The starting design is an antibody Fv that sits across helices and adjoining loops of its target, an anti-sigma-factor antagonist from Alphaproteobacteria.

Target: MKYRFDERGDTLYVNVSDVLTFEDHEVFNPVIQEIEDGPAANVVVDLQELKTVDSAGIGLLLLANDRAKKKGKSFKISNLQGHVAVVAELFKFDQLVDVIN

Starting design: VH: QVQLVQSGAEVKKPGASVKVSCKASGYTFTDKAIHWVRQAPGQGLEWMGYIIPKRGTTKYAQNFQDRVTMTRDTSISTAYMELSRLRSDDTAVYYCARNGRYEYEEGFGYWGQGTTVTVSS VL: DIVMSQSPSSLSASVGDRVTITCKSSQSISEYPGAVPLLAWYQQKPGKSPKLLIYWNSIRASGVPDRFSGSGSGTDFTLTISSLQPEDFATYYCQQTMPPYTFGQGTKLEIK

The two are predicted to dock like this:
Amino acid sequence: MKYRFDERGDTLYVNVSDVLTFEDHEVFNPVIQEIEDGPAANVVVDLQELKTVDSAGIGLLLLANDRAKKKGKSFKISNLQGHVAVVAELFKFDQLVDVIN
Amino acid sequence: QVQLVQSGAEVKKPGASVKVSCKASGYTFTDKAIHWVRQAPGQGLEWMGYIIPKRGTTKYAQNFQDRVTMTRDTSISTAYMELSRLRSDDTAVYYCARNGRYEYEEGFGYWGQGTTVTVSS
Amino acid sequence: DIVMSQSPSSLSASVGDRVTITCKSSQSISEYPGAVPLLAWYQQKPGKSPKLLIYWNSIRASGVPDRFSGSGSGTDFTLTISSLQPEDFATYYCQQTMPPYTFGQGTKLEIK
């Protein structure tokens, strides 16, 4: 899994790319830390470049949502598509997080 | 076609070590974890651990933590499992395996043919 | 480690029978409450590698006949074969797929 941050005004954009799986738990920790403790009030995690995800990867995205909400931040997922959308539907992901186009 | 081809049968004495190889083909070796599972005669399946070939990262089952080493050589798309201080109850068929076609197919969809290891005095 | 317990350890059945094998986990095997259980089922014939039948509790792997189905929730799971065929006599294993992975002890299905 690869990521980059882009802050624009009061919004943190997190671009997540490649694959997000059980292998990425430690690699994802800096993302959680920036969402939880960073200065932005709004978080958008962009999945446009994400090729696929497994159950643990869905769990990491839900953790990010939970940590943002516990700090009173808005959290949204953008570009839920392809194989990632297929997996997300099986986990009812769109019922648990805000998804935008 | 995805294939996992393992090294041949081994006969070992108690106290020795064994190293089983698993050569992968038909996919990008560094994209998928390789798991090791053993089965003693007439017994069930026992997960031993995995290696993530991209980084060489391993996770071992608690029962094997002090005796197993999993490695890989990415230049020849081959994973290895070495079990040390062998005992007679380590007599088993040793399998390598990986998840199915996609990451979300979370079960071992591809298996090696198995390597019989016999530990006897 | 999560303990997986199968029952029965063996059973005899005839071609055409409906067969149910159960698997219990010692704790939740879902990533979070309400998420799909991380459970796989395997078939193994003597001298052969295991064959994946079911993953995520109820999703059939590619090429698996629709007479095989998985169900269950919480810590109680079942594999059902709706109409037993001659090729279905084998040993069946459940597995939880949250690392560290663990298998049930197996259920041997024999011809009556």

All structures and binding outcomes here are computed, and none is measured. Antibody residues are marked VH or VL and numbered sequentially along each chain; unmarked residues are the target's.

VH Tyr50 and VH Ile52 rest on Phe22 and Glu23, while CDR-H3 reaches Thr21, Thr52, Ser55 and Val87. VL surrounds Phe91 with CDR-L1 and VL Trp56. Each round alters the best design so far, called the template.

What does VH Glu106→Thr do in CDR-H3? Predicted affinity falls sharply. Although it lies near the like-charged Asp54, the glutamate hydrogen-bonds to both the backbone and side chain of Ser55. The variant cannot be placed reliably, but threonine is probably too short to make those bonds.

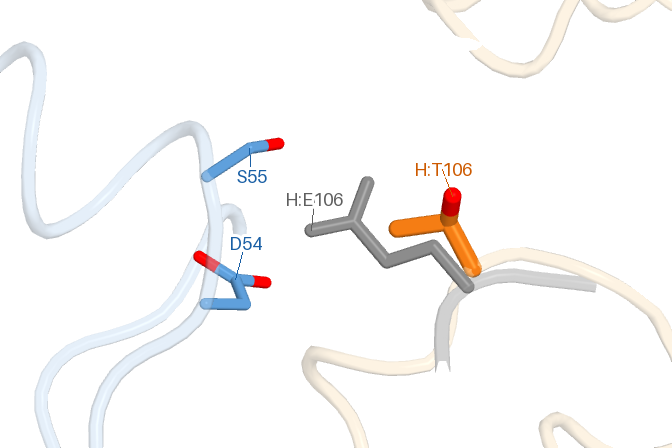
VH Glu106→Thr is overlaid on the earlier pose near Asp54 and Ser55, with the old side chain gray, the new one orange and target residues blue. In every panel, a dashed line is a polar contact in that particular model; the text follows the consensus of the predictions, so the two can differ.

What about VH Ile52→Leu, VH Glu106→Asp and VL Val36→Thr together? Predicted affinity falls steeply, and the binding geometry is uncertain. The original residues meet Glu23, Ser55 and Phe91, respectively. Aspartate keeps the charge with less reach, and threonine brings a hydroxyl to a nonpolar contact, but their effects cannot be separated from the leucine's.

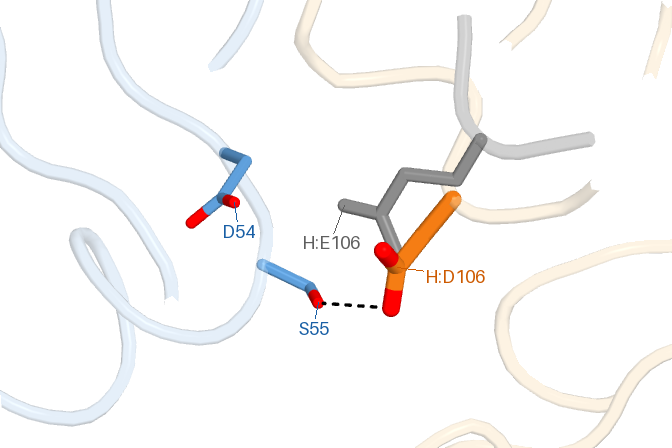
VH Glu106→Asp is shown with Asp54 and Ser55.

How do VH Tyr50→Met, VH Glu103→Tyr and VL Tyr32→Met fare? Predicted affinity falls. In the template, VH Tyr50 lies against Phe22 and VH Glu103 against Thr21 and Thr52, while VL Tyr32 contacts Leu62 and Leu96 and hydrogen-bonds to the Phe91 backbone. Losing those two rings may be costly, though there is no dependable pose to confirm it.

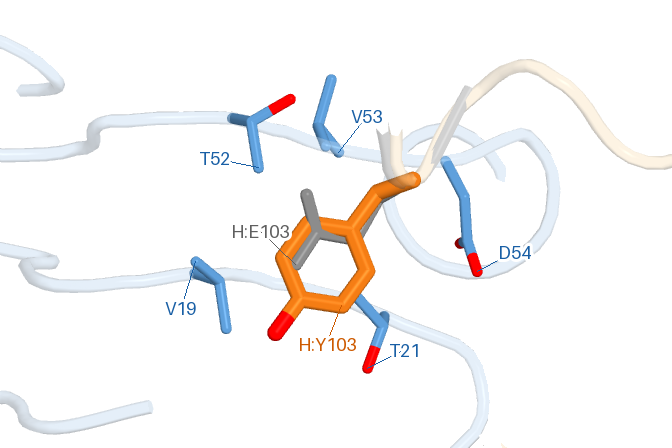
VH Glu103→Tyr appears among Val19, Thr21, Thr52, Val53 and Asp54.

What follows from VH Lys32→Arg in CDR-H1? Predicted affinity rises greatly, and this becomes the template. Lysine has no steady contact, and arginine only grazes Glu23. Elsewhere, the VH Ala33 backbone gains a hydrogen bond to Glu23, VH Glu103 meets Val19 and VH Tyr104 meets Thr52, while VH Glu106 loses its packing against Ser55. The benefit may come from the loops settling differently.

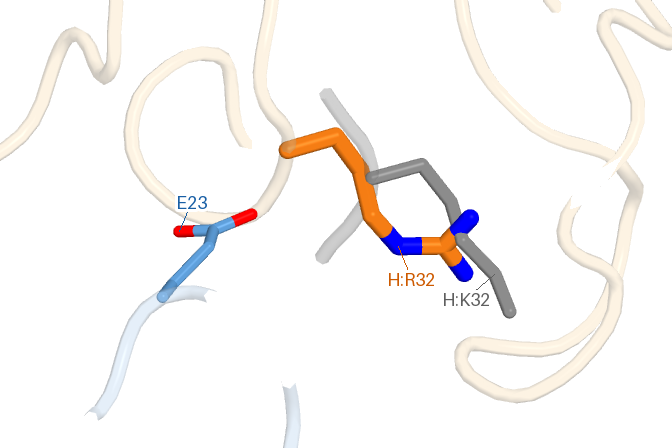
VH Lys32→Arg is shown beside Glu23.

What happens with VL Gly34→Asp, VL Val36→Tyr and VL Trp56→Ala? Predicted affinity falls a long way, leaving no trustworthy pose. The glycine brushes Leu90 and Lys92, the valine touches Phe91 and shares a backbone hydrogen bond with Leu90, and the tryptophan covers Val87, Leu90 and Phe91. Uncovering this hydrophobic patch is a plausible cause, though the added charge and bulk could contribute.

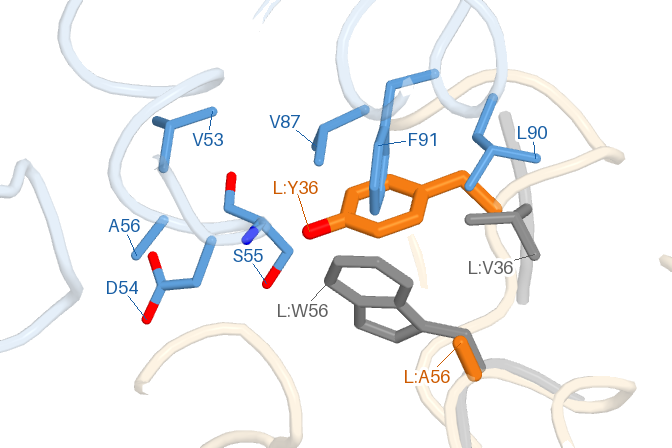
VL Val36→Tyr and VL Trp56→Ala are overlaid on the earlier pose near Val87, Leu90 and Phe91.

How does VL Glu31→Leu in CDR-L1 compare? Predicted affinity rises, and the substitution is carried forward. Glutamate only skims Ser55 and Gly59, whereas leucine nestles against Ser55, Ile58 and Phe91. This largely nonpolar site seems to suit a hydrocarbon side chain better than a charge.

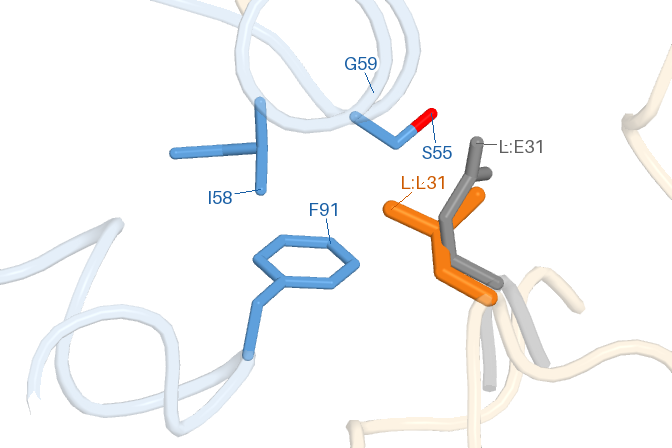
VL Glu31→Leu is shown with Ser55, Ile58, Gly59 and Phe91.

What is the effect of VH Arg32→Tyr? Predicted affinity falls. Both residues touch Glu23 only lightly. VH Thr57 gains a hydrogen bond to Glu26, but CDR-H3 loses contacts with Val19, Asp54 and His83. Since lysine also trails arginine, charge alone cannot explain the preference; arginine's shape may help position the loops.

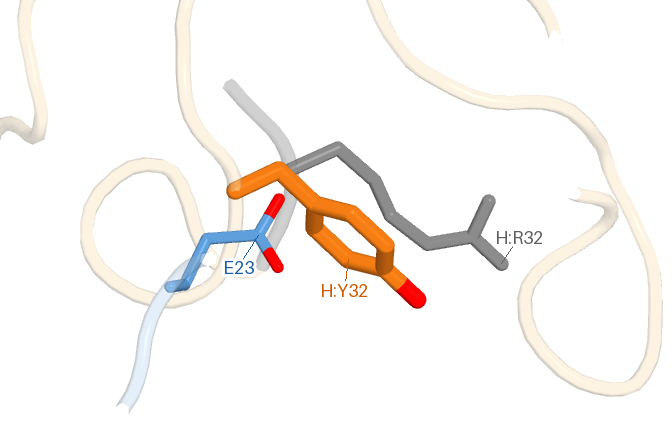
VH Arg32→Tyr appears next to Glu23.

What does VH Glu103→Gly change? Predicted affinity holds about level, so the template stays. The Val19 contact gives way to a faint one with Asp54, from which VH Tyr104 withdraws. Gains elsewhere may compensate: VH Arg32 forms a salt bridge with Glu23, VH Ala33 leans on that residue, and VH Thr57 hydrogen-bonds to Glu26.

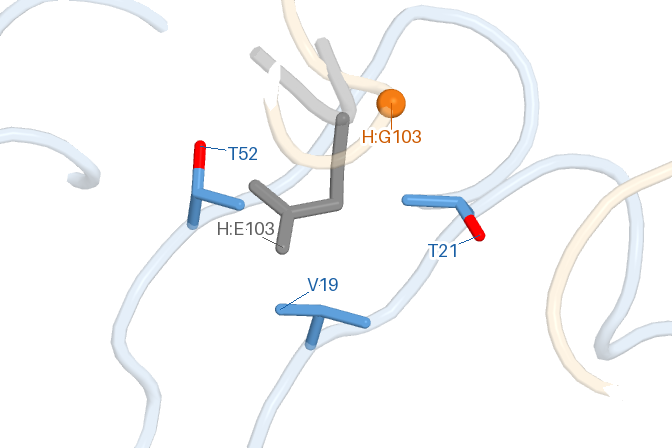
VH Glu103→Gly is shown with Val19, Thr21 and Thr52.

Where do VH Asp31→Tyr, VH Tyr50→His and VH Ile52→Thr lead? Predicted affinity falls. Each position keeps its partner, Phe22 for the histidine and Glu23 for the others. VH Glu103 leaves Val19, and VH Glu106 regains packing against Ser55. The smaller, more polar CDR-H2 residues may fit less snugly, but the contacts do not clearly explain the result.

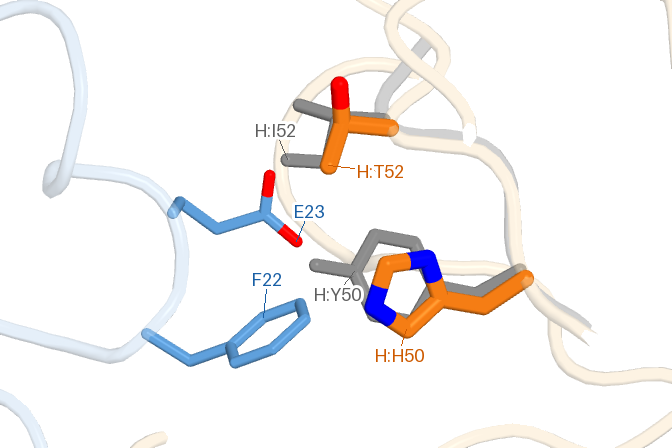
VH Ile52→Thr and VH Tyr50→His are shown with Phe22 and Glu23.

How does the design respond to VH Tyr104→Asn? Predicted affinity is essentially unchanged, and tyrosine is kept. Its ring lies against Thr52, Asp54 and His83. Asparagine still touches Asp54 and hydrogen-bonds to Thr52, His83 and the Val53 backbone, apparently an even trade on this polar surface.

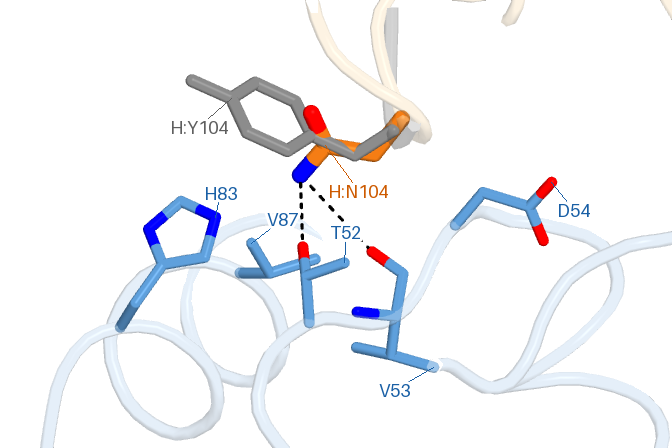
VH Tyr104→Asn appears among Thr52, Val53, Asp54, His83 and Val87.

What comes of VH Glu106→Arg? Predicted affinity falls heavily. A positive charge might seem suited to Asp54, yet the variant has no reliable placement. Arginine is bulkier and cannot accept hydrogen bonds as glutamate does. Together with the threonine result, this suggests that bonding to Ser55 outweighs the nearby repulsion.

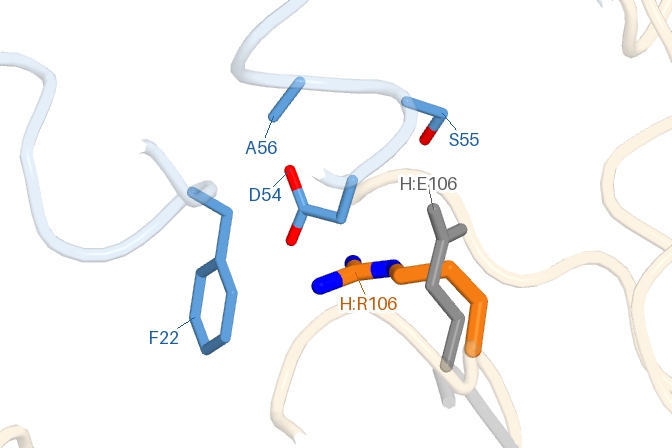
VH Glu106→Arg is overlaid on the earlier pose near Phe22, Asp54, Ser55 and Ala56.

What if VH Arg32→Gly, VH Tyr50→His and VH Thr57→Asn are combined? There is a large fall in predicted affinity. The glycine backbone bonds to Glu23 and histidine stays on Phe22, but asparagine loses threonine's slight contact with Glu26. CDR-L1 also loses contacts with Ile58, Leu90 and Phe91. Removing arginine probably contributes, though this round does not isolate it.

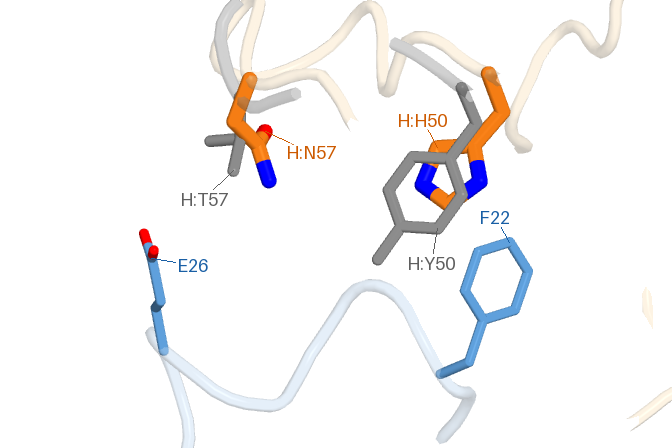
VH Tyr50→His and VH Thr57→Asn are shown with Phe22 and Glu26.

How do VH Ala33→Ile, VH Ile52→Arg and VH Tyr104→Arg perform? Predicted affinity falls sharply. VH Ile33 keeps alanine's contacts and adds packing against Glu23, while VH Arg52 trades Glu23 for a hydrogen bond to the Phe22 backbone. VH Arg104 retains only His83, and VH Glu106 stops packing against Asp54. The looser CDR-H3 fit may matter, but no single substitution can be blamed.

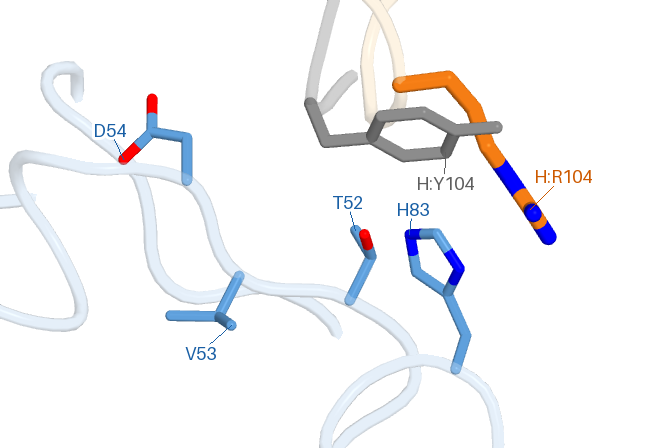
VH Tyr104→Arg is shown with Thr52, Val53, Asp54 and His83.

What does VL Val36→Ile bring? Predicted affinity stays about the same, and the template stands. Both residues contact Leu90 and Phe91 and make the same backbone hydrogen bond with Leu90, so the extra carbon appears to add little.

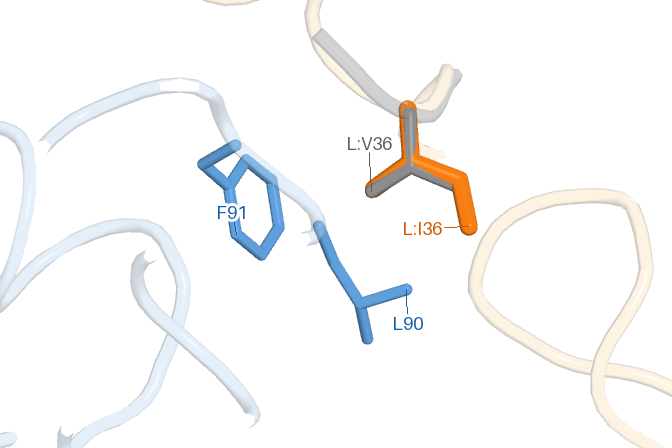
VL Val36→Ile appears beside Leu90 and Phe91.

What results from VH Thr57→Gly, VH Glu103→Gly and VL Val36→Pro? Predicted affinity rises, and all three enter the template. The glycines give up contacts with Glu26 and Val19. Proline, lacking a backbone NH, loses the bond to Leu90 but still rests on Leu90 and Phe91. VH Arg32 now forms a salt bridge with Glu23 and a hydrogen bond to Thr21, while VH Tyr104 leaves Asp54 and VL Leu31 leaves Ile58. VH Glu103→Gly alone is neutral, so the gain probably involves one or both of the others, perhaps through loop shape.

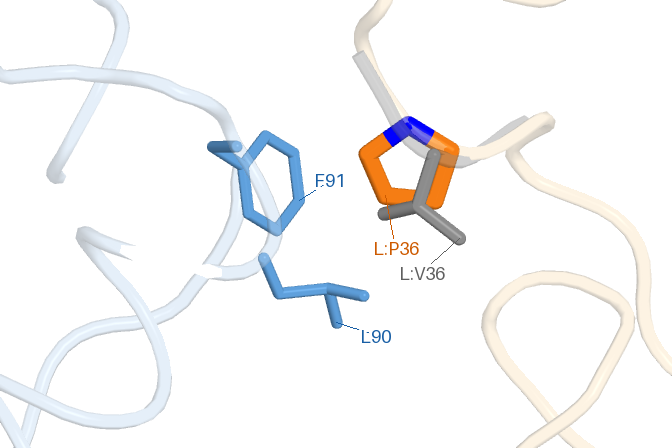
VL Val36→Pro is shown with Leu90 and Phe91.

This variant ranks highest overall, with predicted affinity far above the start. It carries VH Arg32, VH Gly57, VH Gly103, VL Leu31 and VL Pro36.

Final design: VH: QVQLVQSGAEVKKPGASVKVSCKASGYTFTDRAIHWVRQAPGQGLEWMGYIIPKRGGTKYAQNFQDRVTMTRDTSISTAYMELSRLRSDDTAVYYCARNGRYGYEEGFGYWGQGTTVTVSS VL: DIVMSQSPSSLSASVGDRVTITCKSSQSISLYPGAPPLLAWYQQKPGKSPKLLIYWNSIRASGVPDRFSGSGSGTDFTLTISSLQPEDFATYYCQQTMPPYTFGQGTKLEIK

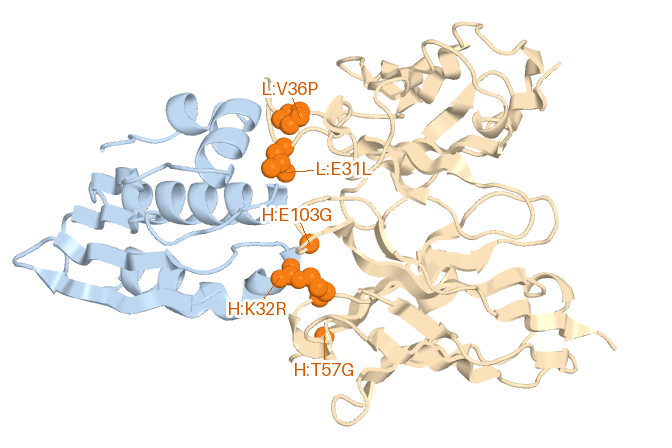
The final complex shows the target in pale blue and the antibody in pale orange, with side chains that differ from the start as orange spheres.

The predictions favor a binder that covers the hydrophobic patch around Leu90 and Phe91: aromatic VL Tyr32 and VL Trp56, nonpolar VL Leu31, and valine, isoleucine or proline at VL position 36. They favor VH Glu106 for hydrogen bonding to Ser55, and VH Arg32 near Glu23, with VH Tyr50 and VH Ile52 retained against Phe22 and Glu23. VH position 103 needs no side chain, and VH position 104 accepts tyrosine or asparagine. They argue against shortening VH Glu106 or reversing its charge, replacing VH Arg32, placing glutamate at VL position 31 and, from combined substitutions only, removing the aromatic rings that face Phe22 and Phe91.